# Changing a nanobody against a bacterial GNAT acetyltransferase

Target, a bacterial GNAT-family acetyltransferase or one domain of it: MIQQNENGFSYLKGADILGEITFVPLASEQQIIADHTYVSPAARGQGIAKQLLDALAAYARENQVKIVPQCSYVQSMFDRHAEKYRDVIAGN

Starting nanobody: EVKLVESGGGLVQPGGSLRLSCAASGSGSNLHAMGWYRQTPGKQRDLVADILRSGAAAYGDSVKGRFTISRDNTKNTVYLQMNSLKPEDTAVYYCYGQHDVGEDYWGQGTQVTVSS

The predicted pose of the binder on its target:
Amino acid sequence: MIQQNENGFSYLKGADILGEITFVPLASEQQIIADHTYVSPAARGQGIAKQLLDALAAYARENQVKIVPQCSYVQSMFDRHAEKYRDVIAGN
Amino acid sequence: EVKLVESGGGLVQPGGSLRLSCAASGSGSNLHAMGWYRQTPGKQRDLVADILRSGAAAYGDSVKGRFTISRDNTKNTVYLQMNSLKPEDTAVYYCYGQHDVGEDYWGQGTQVTVSS
Repeated sequence: MIQQNENGFSYLKGADILGEITFVPLASEQQIIADHTYVSPAARGQGIAKQLLDALAAYARENQVKIVPQCSYVQSMFDRHAEKYRDVIAGN
Repeated sequence: EVKLVESGGGLVQPGGSLRLSCAASGSGSNLHAMGWYRQTPGKQRDLVADILRSGAAAYGDSVKGRFTISRDNTKNTVYLQMNSLKPEDTAVYYCYGQHDVGEDYWGQGTQVTVSS
């Protein structure tokens, strides 16, 4: 299950963290910088990174902020699925 | 590139303890996640424990309550305290690190043998 942290989201299985996406707020710019996406090698192939990014996108929509994709995974997903994320990509 | 160097493996009797260390060095060695996996011959690597820069940790089911992972972010080093060791803990233990998904780093492995 996905749990929100102060500056990110964690994918949990019981007490175990299987993945995490983190951000750095830029409140004066109405932006957040997606700086890291972690997925445990033991949990690869289960769509965890995508679920974490989707949670971050939902957070951005709810809080009316845009995402600066510093993390290479987030950059790749924004490039490949621009139509899904267009409303939350910074700089548009 | 990041280089991971393990130390602390060896031979120990059942019920004994060992402490593993792994230091990350090189460009980009401030890793978001660090941890330990283990492998016995003919099997896949299994999670032993990992720990995020924040201190949040996860453990494999078979080691919960016996092993403790910790890290020193100023030294880019992760530690595994292994207590109440059992023969089934015998394996090659690999240090592991990750910046972002898809940027994984692995150590060379250190042998831990639990036998009388």

The site on the target covered strand residues Asp16 to Leu18, Glu20, Thr22 and Asp35 to Val39, loop residues including Ser40 to Ala42, Arg44 and Cys71, and helical residues including Ser72 and Tyr73. The nanobody met it with all three CDRs and part of its framework. Numbering is sequential along each chain, and every change was made in the nanobody. All structures and binding effects were computed, not measured.

## 1. Leu52→Phe and Asp104→Glu

Leu52 in CDR2 lay against target Ile17, Glu20 and Tyr38, while Asp104 in CDR3 formed a salt bridge with target Arg44. Following both changes, the nanobody was predicted to bind more weakly. No reliable pose emerged. Both side chains had grown, but either could have been responsible.

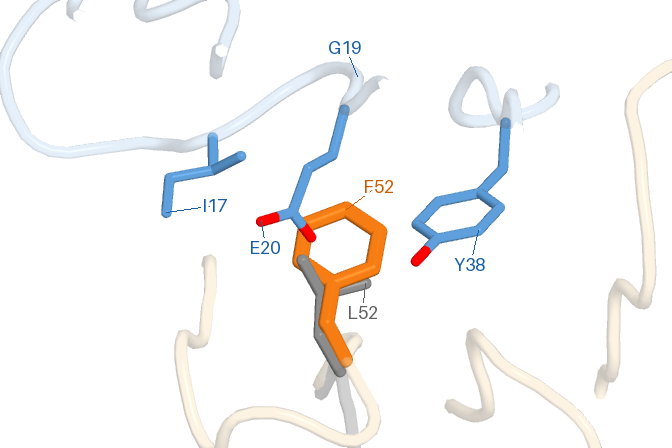
Leu52→Phe near target Ile17, Glu20 and Tyr38, with the old side chain gray, the new one orange and target residues blue. Here and below, any dashes link polar atoms that lie close in one sampled model; some don't hold up in repeat predictions, and the text doesn't count them.

## 2. Tyr96→Phe

Tyr96 in CDR3 rested on target Pro41. The mutant was expected to bind about as well as the starting design, which was retained. Phenylalanine kept the contact, suggesting that the ring was enough without its hydroxyl.

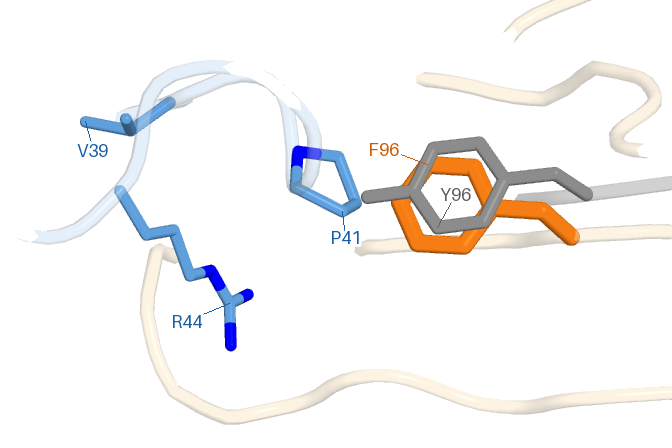
Tyr96→Phe near target Val39, Pro41 and Arg44.

## 3. His32→Ile and Asp100→Met

His32 in CDR1 hydrogen-bonded to target Glu20 and touched His36 and Tyr38. Asp100 in CDR3 hydrogen-bonded to target His36 and the Thr37 backbone, and touched Cys71. Together the changes greatly loosened the predicted grip, leaving the placement uncertain. Neither new side chain could replace those hydrogen bonds, though their separate effects were unknown.

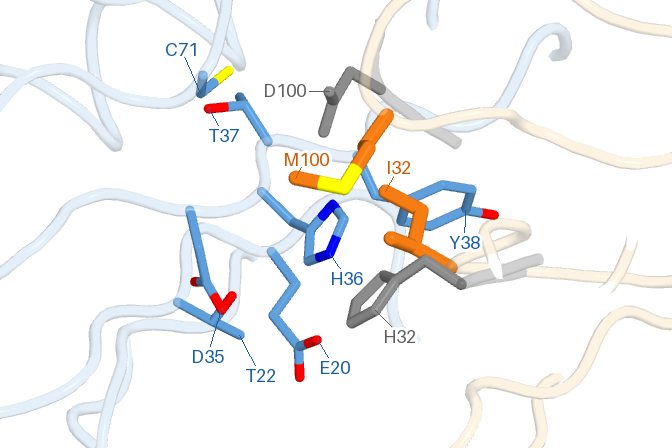
His32→Ile and Asp100→Met overlaid on the earlier pose, near target Glu20, His36, Thr37 and Tyr38.

## 4. Gln98→Arg

Gln98 in CDR3 leaned on target Tyr38 and hydrogen-bonded to the Val39 backbone. Predicted binding with arginine worsened sharply, and the complex could not be modelled reliably. The longer, charged side chain may not have fitted where the amide met the strand.

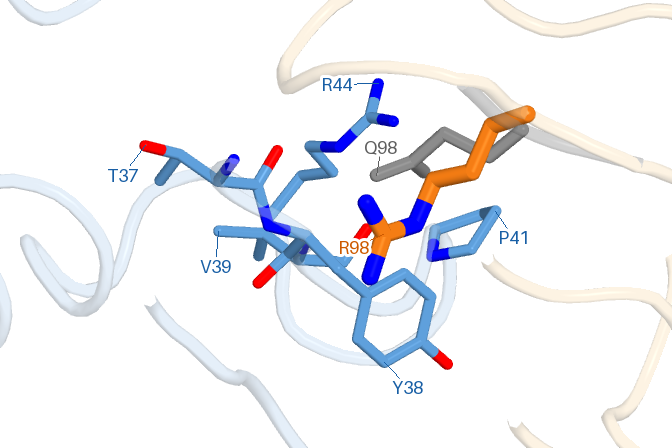
Gln98→Arg overlaid on the earlier pose, near target Tyr38, Val39 and Arg44.

## 5. Asp100→Glu

This change lengthened the acid that bonded to target His36 and Thr37. The mutant lost predicted affinity and had no dependable pose. Since the charge was unchanged, the extra methylene probably put the carboxylate out of position.

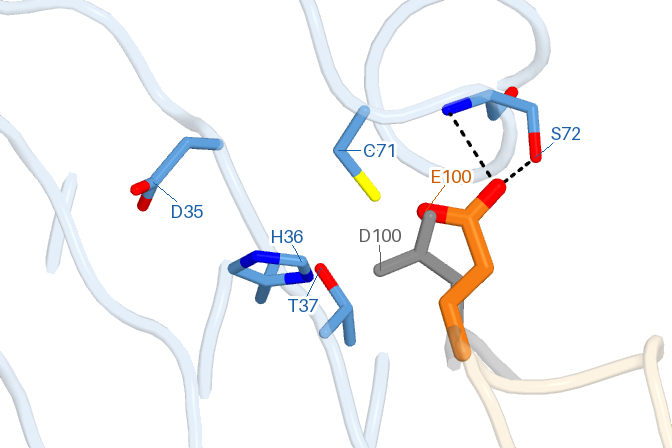
Asp100→Glu near target His36, Thr37 and Cys71.

## 6. Ala56→Glu

Ala56 in CDR2 only grazed target Ile17. Modelled binding after the change remained comparable, and alanine stayed. Glutamate packed against Ile17, and nanobody Leu47 picked up target Ala42, but the new acid sat near target Glu20. Repulsion may have cancelled the added packing.

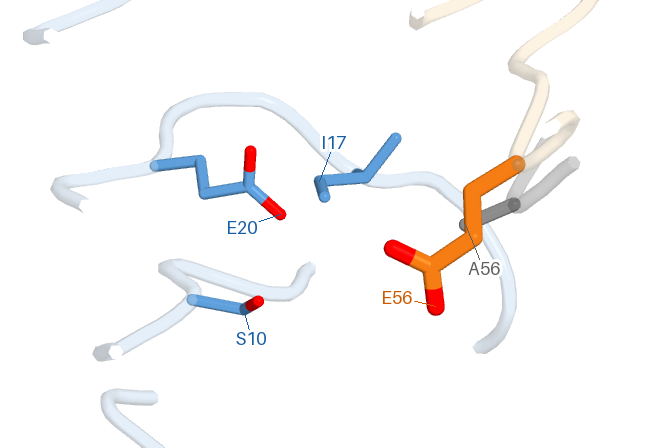
Ala56→Glu near target Ile17 and Glu20.

## 7. His32→Phe

His32 linked to target Glu20 and lay against His36 and Tyr38. Following this change, the nanobody was predicted to bind more strongly, making it the best design so far. Phenylalanine gave up the hydrogen bond but kept both ring contacts and reached target Thr22, while nanobody Leu47 met target Ala42. A larger nonpolar ring apparently suited this patch better than the polar imidazole.

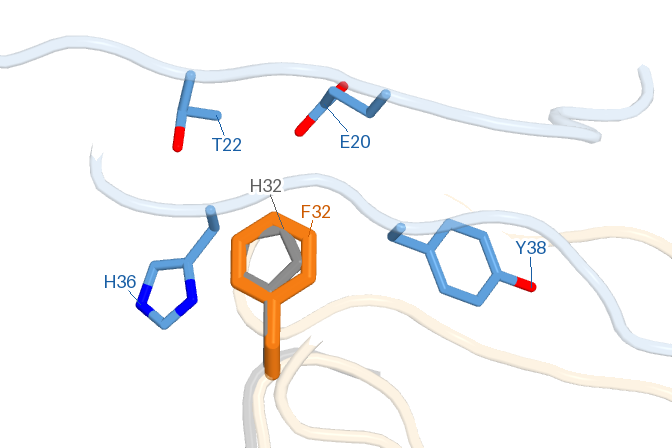
His32→Phe near target Glu20, Thr22, His36 and Tyr38.

## 8. Asp100→Val and Asp104→Asn

In the Phe32 design, Asp100 still bonded to target His36 and Thr37, and Asp104 paired with target Arg44. The double mutant was expected to bind far less avidly than the best design so far. Its pose was unresolved. Losing the hydrogen bonds, the salt bridge or both could have accounted for this.

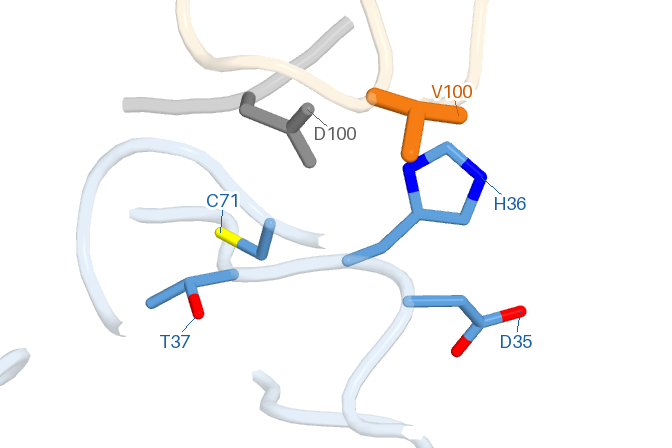
Asp100→Val overlaid on the earlier pose, near target His36, Thr37 and Cys71.

## 9. Asp100→Gln

A longer, neutral amide replaced the acid beside target His36, Thr37 and Cys71. The predicted grip loosened. Glutamine only brushed these residues and their neighbours, and nanobody Leu47 and Ala56 lost contact with target Ala42 and Ile17, respectively. As with glutamate, excess length was a plausible cause.

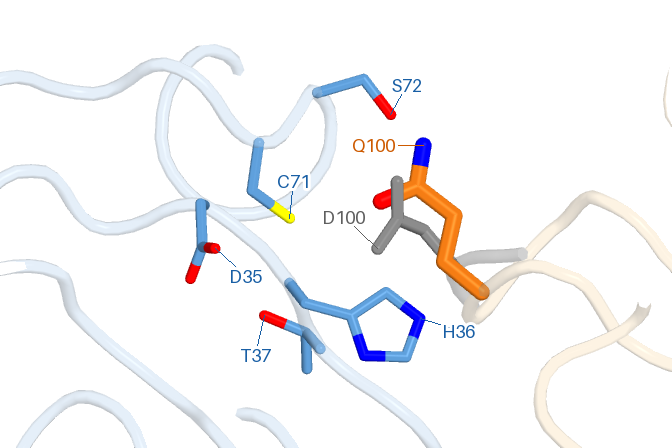
Asp100→Gln near target Asp35, His36, Thr37, Cys71 and Ser72.

## 10. Asp100→Phe

Here an aromatic ring replaced the carboxylate that bonded to target His36 and Thr37. Computed binding worsened greatly, with no credible pose. The ring was probably too bulky, and it offered no polar group to the target backbone.

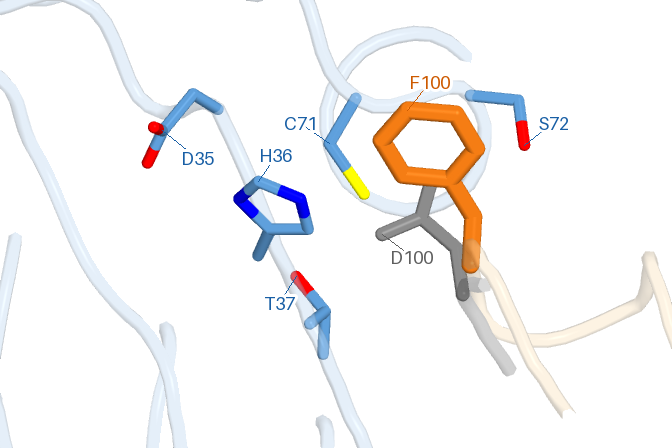
Asp100→Phe near target His36, Thr37 and Cys71.

## 11. Asp50→Met

Asp50 in CDR2 hydrogen-bonded to target Tyr38. The mutant showed a loss of predicted affinity. Methionine merely packed against the tyrosine, and nanobody Tyr37 and Leu47 both lost their contacts with target Ala42. Nonpolar contact seemed a poor substitute for the hydrogen bond.

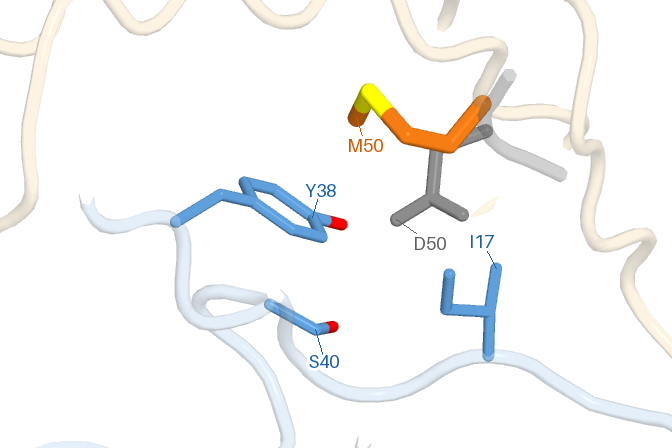
Asp50→Met near target Ile17, Tyr38 and Ser40.

## 12. Asp50→Leu

Leucine, similar in shape but nonpolar, replaced the same partner of target Tyr38. Modelled binding deteriorated severely, and no trustworthy pose was found. Like methionine, leucine could not supply the bond, and its branching may have made it harder to accommodate.

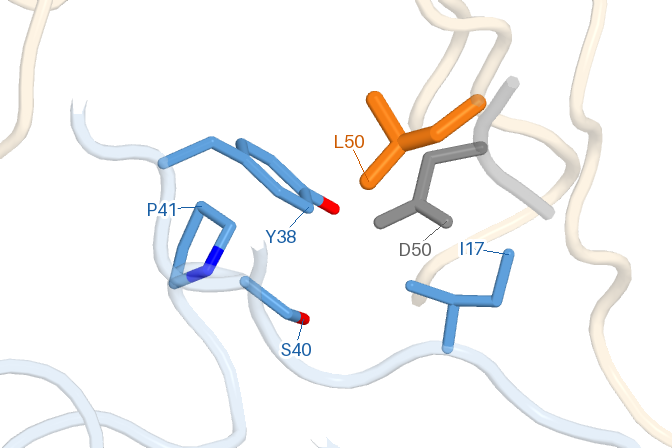
Asp50→Leu near target Tyr38, Ser40 and Pro41.

## 13. Asp100→Asn

This change kept the size of the residue facing target His36, Thr37 and Cys71 but removed its charge. The nanobody was then predicted to bind more strongly, and this mutant became the best design so far. Asparagine retained the Thr37 backbone bond and the Cys71 contact, though not the His36 bond. The contacts alone did not explain the gain, but shedding a negative charge near target Asp35 may have helped.

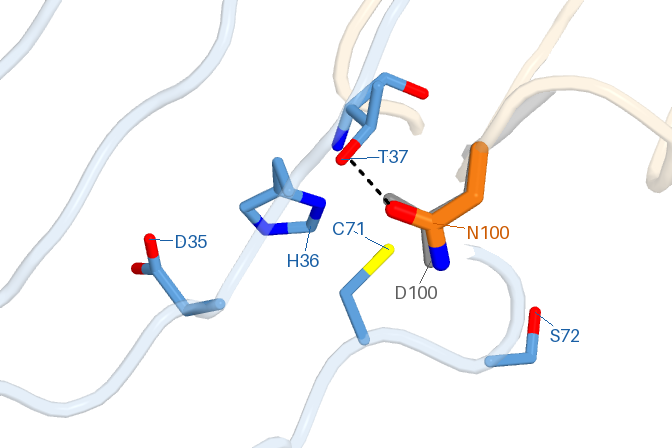
Asp100→Asn near target Asp35, His36, Thr37 and Cys71.

## 14. Phe32→Gln

Phe32, now alongside Asn100, covered target Thr22, His36 and Tyr38. The mutant was expected to bind much less avidly than the best design so far. Glutamine touched only His36. Nanobody Asn100 gained a bond to that histidine, but Arg53 lost one, and Ala57 and Ala58 lost their contacts with target Ile17. The ring's packing probably helped seat CDR2 as well.

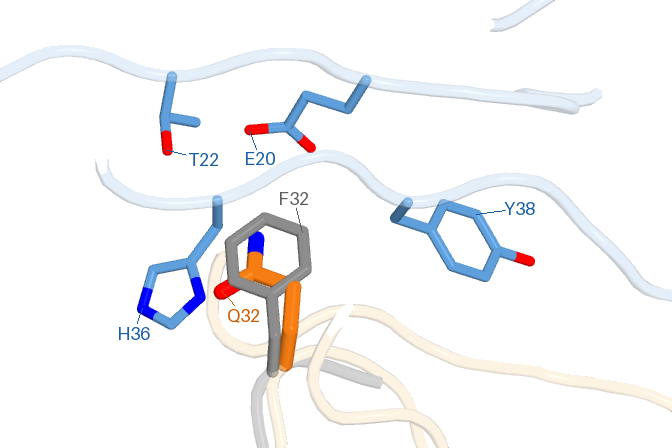
Phe32→Gln near target Thr22, His36 and Tyr38.

## 15. Asn100→Ser

Asn100 bonded to the target Thr37 backbone and touched Cys71. Shortening it to serine loosened the predicted grip. The backbone bond survived, but the Cys71 contact did not. Nanobody Val101 traded target Tyr73 for Tyr38, Glu103 lost its bond to target Ser72, and Phe32 gained contact with target Glu20. Serine seemed too small to hold CDR3 against the Cys71 to Tyr73 stretch.

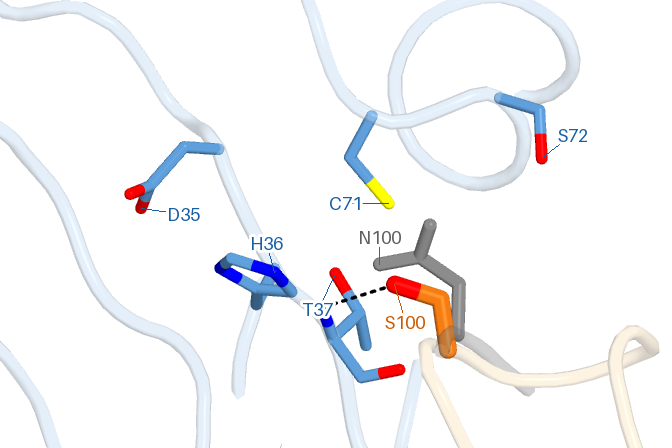
Asn100→Ser near target Thr37, Cys71 and Ser72.

## 16. Val101→Pro

Val101 in CDR3 made a backbone-to-backbone hydrogen bond with target Thr37 and nestled against Thr37, Val39 and Tyr73. Predicted binding with proline worsened. Only the packing on Thr37 remained, and nanobody Arg53 and His99 lost their bonds to target His36. Proline lacks a backbone NH and restricts the chain, which likely disrupted pairing with the strand.

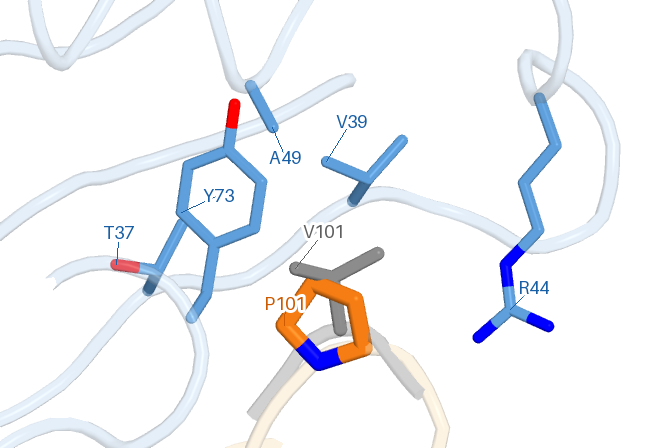
Val101→Pro near target Thr37, Val39 and Tyr73.

## 17. Ala57→Thr and Ala58→Leu

In CDR2, Ala57 paired through its backbone with target Ile17, and Ala58 touched target Asp16 and Ile17. The mutant gained predicted affinity and was carried forward. Leu58 extended the packing to target Leu18, whereas Thr57 lost the backbone bond and only skimmed the surface. Nanobody Tyr96 gained a bond to target Arg44, while Tyr37 and Tyr59 lost bonds to target Ala42 and Asp16, respectively. Broader hydrophobic contact was a plausible reason, but neither change was tested alone.

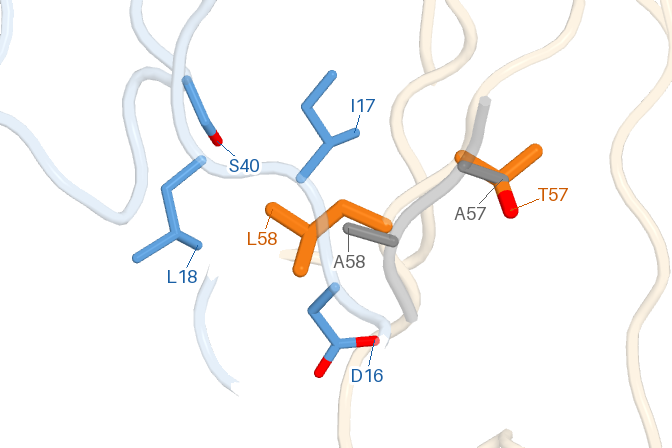
Ala57→Thr and Ala58→Leu near target Asp16, Ile17 and Leu18.

## The resulting design

The best design overall carried His32→Phe, Ala57→Thr, Ala58→Leu and Asp100→Asn. It was predicted to bind far better than the starting nanobody, with moderate confidence in the modelled interface.

Final nanobody: EVKLVESGGGLVQPGGSLRLSCAASGSGSNLFAMGWYRQTPGKQRDLVADILRSGATLYGDSVKGRFTISRDNTKNTVYLQMNSLKPEDTAVYYCYGQHNVGEDYWGQGTQVTVSS

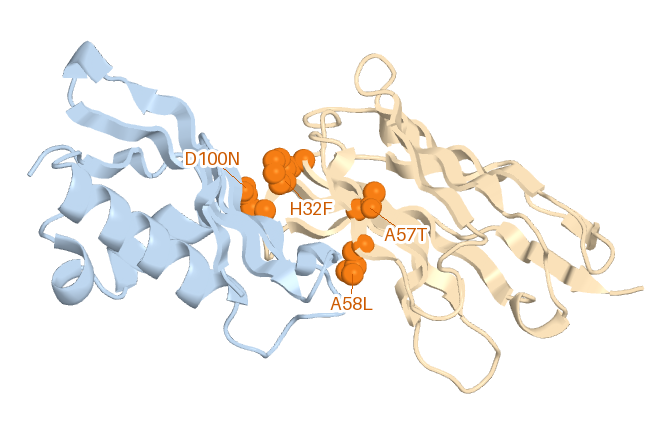
The final complex, with the target pale blue, the nanobody pale orange and the changed side chains as orange spheres.

## What this target wants

The predictions favored a binder built around the target's His36 to Val39 strand. Nanobody position 32 did best with a nonpolar aromatic ring over target Thr22, His36 and Tyr38. Position 50 favored aspartate, bonded to target Tyr38 and Ser40, over methionine or leucine. Gln98 and Val101 held the strand's backbone, and arginine at 98 or proline at 101 lowered predicted binding. Position 100 called for a compact polar side chain, ideally asparagine, with longer, shorter and aromatic replacements all disfavored.

At the edges, Thr57 and Leu58 were favored as a pair beside target Asp16 to Leu18. Either aromatic ring tried at 96 served against target Pro41, and an acid at 56 brought no benefit. Leu52 and the salt bridge from Asp104 to target Arg44 seemed worth keeping, although both were changed only alongside other residues.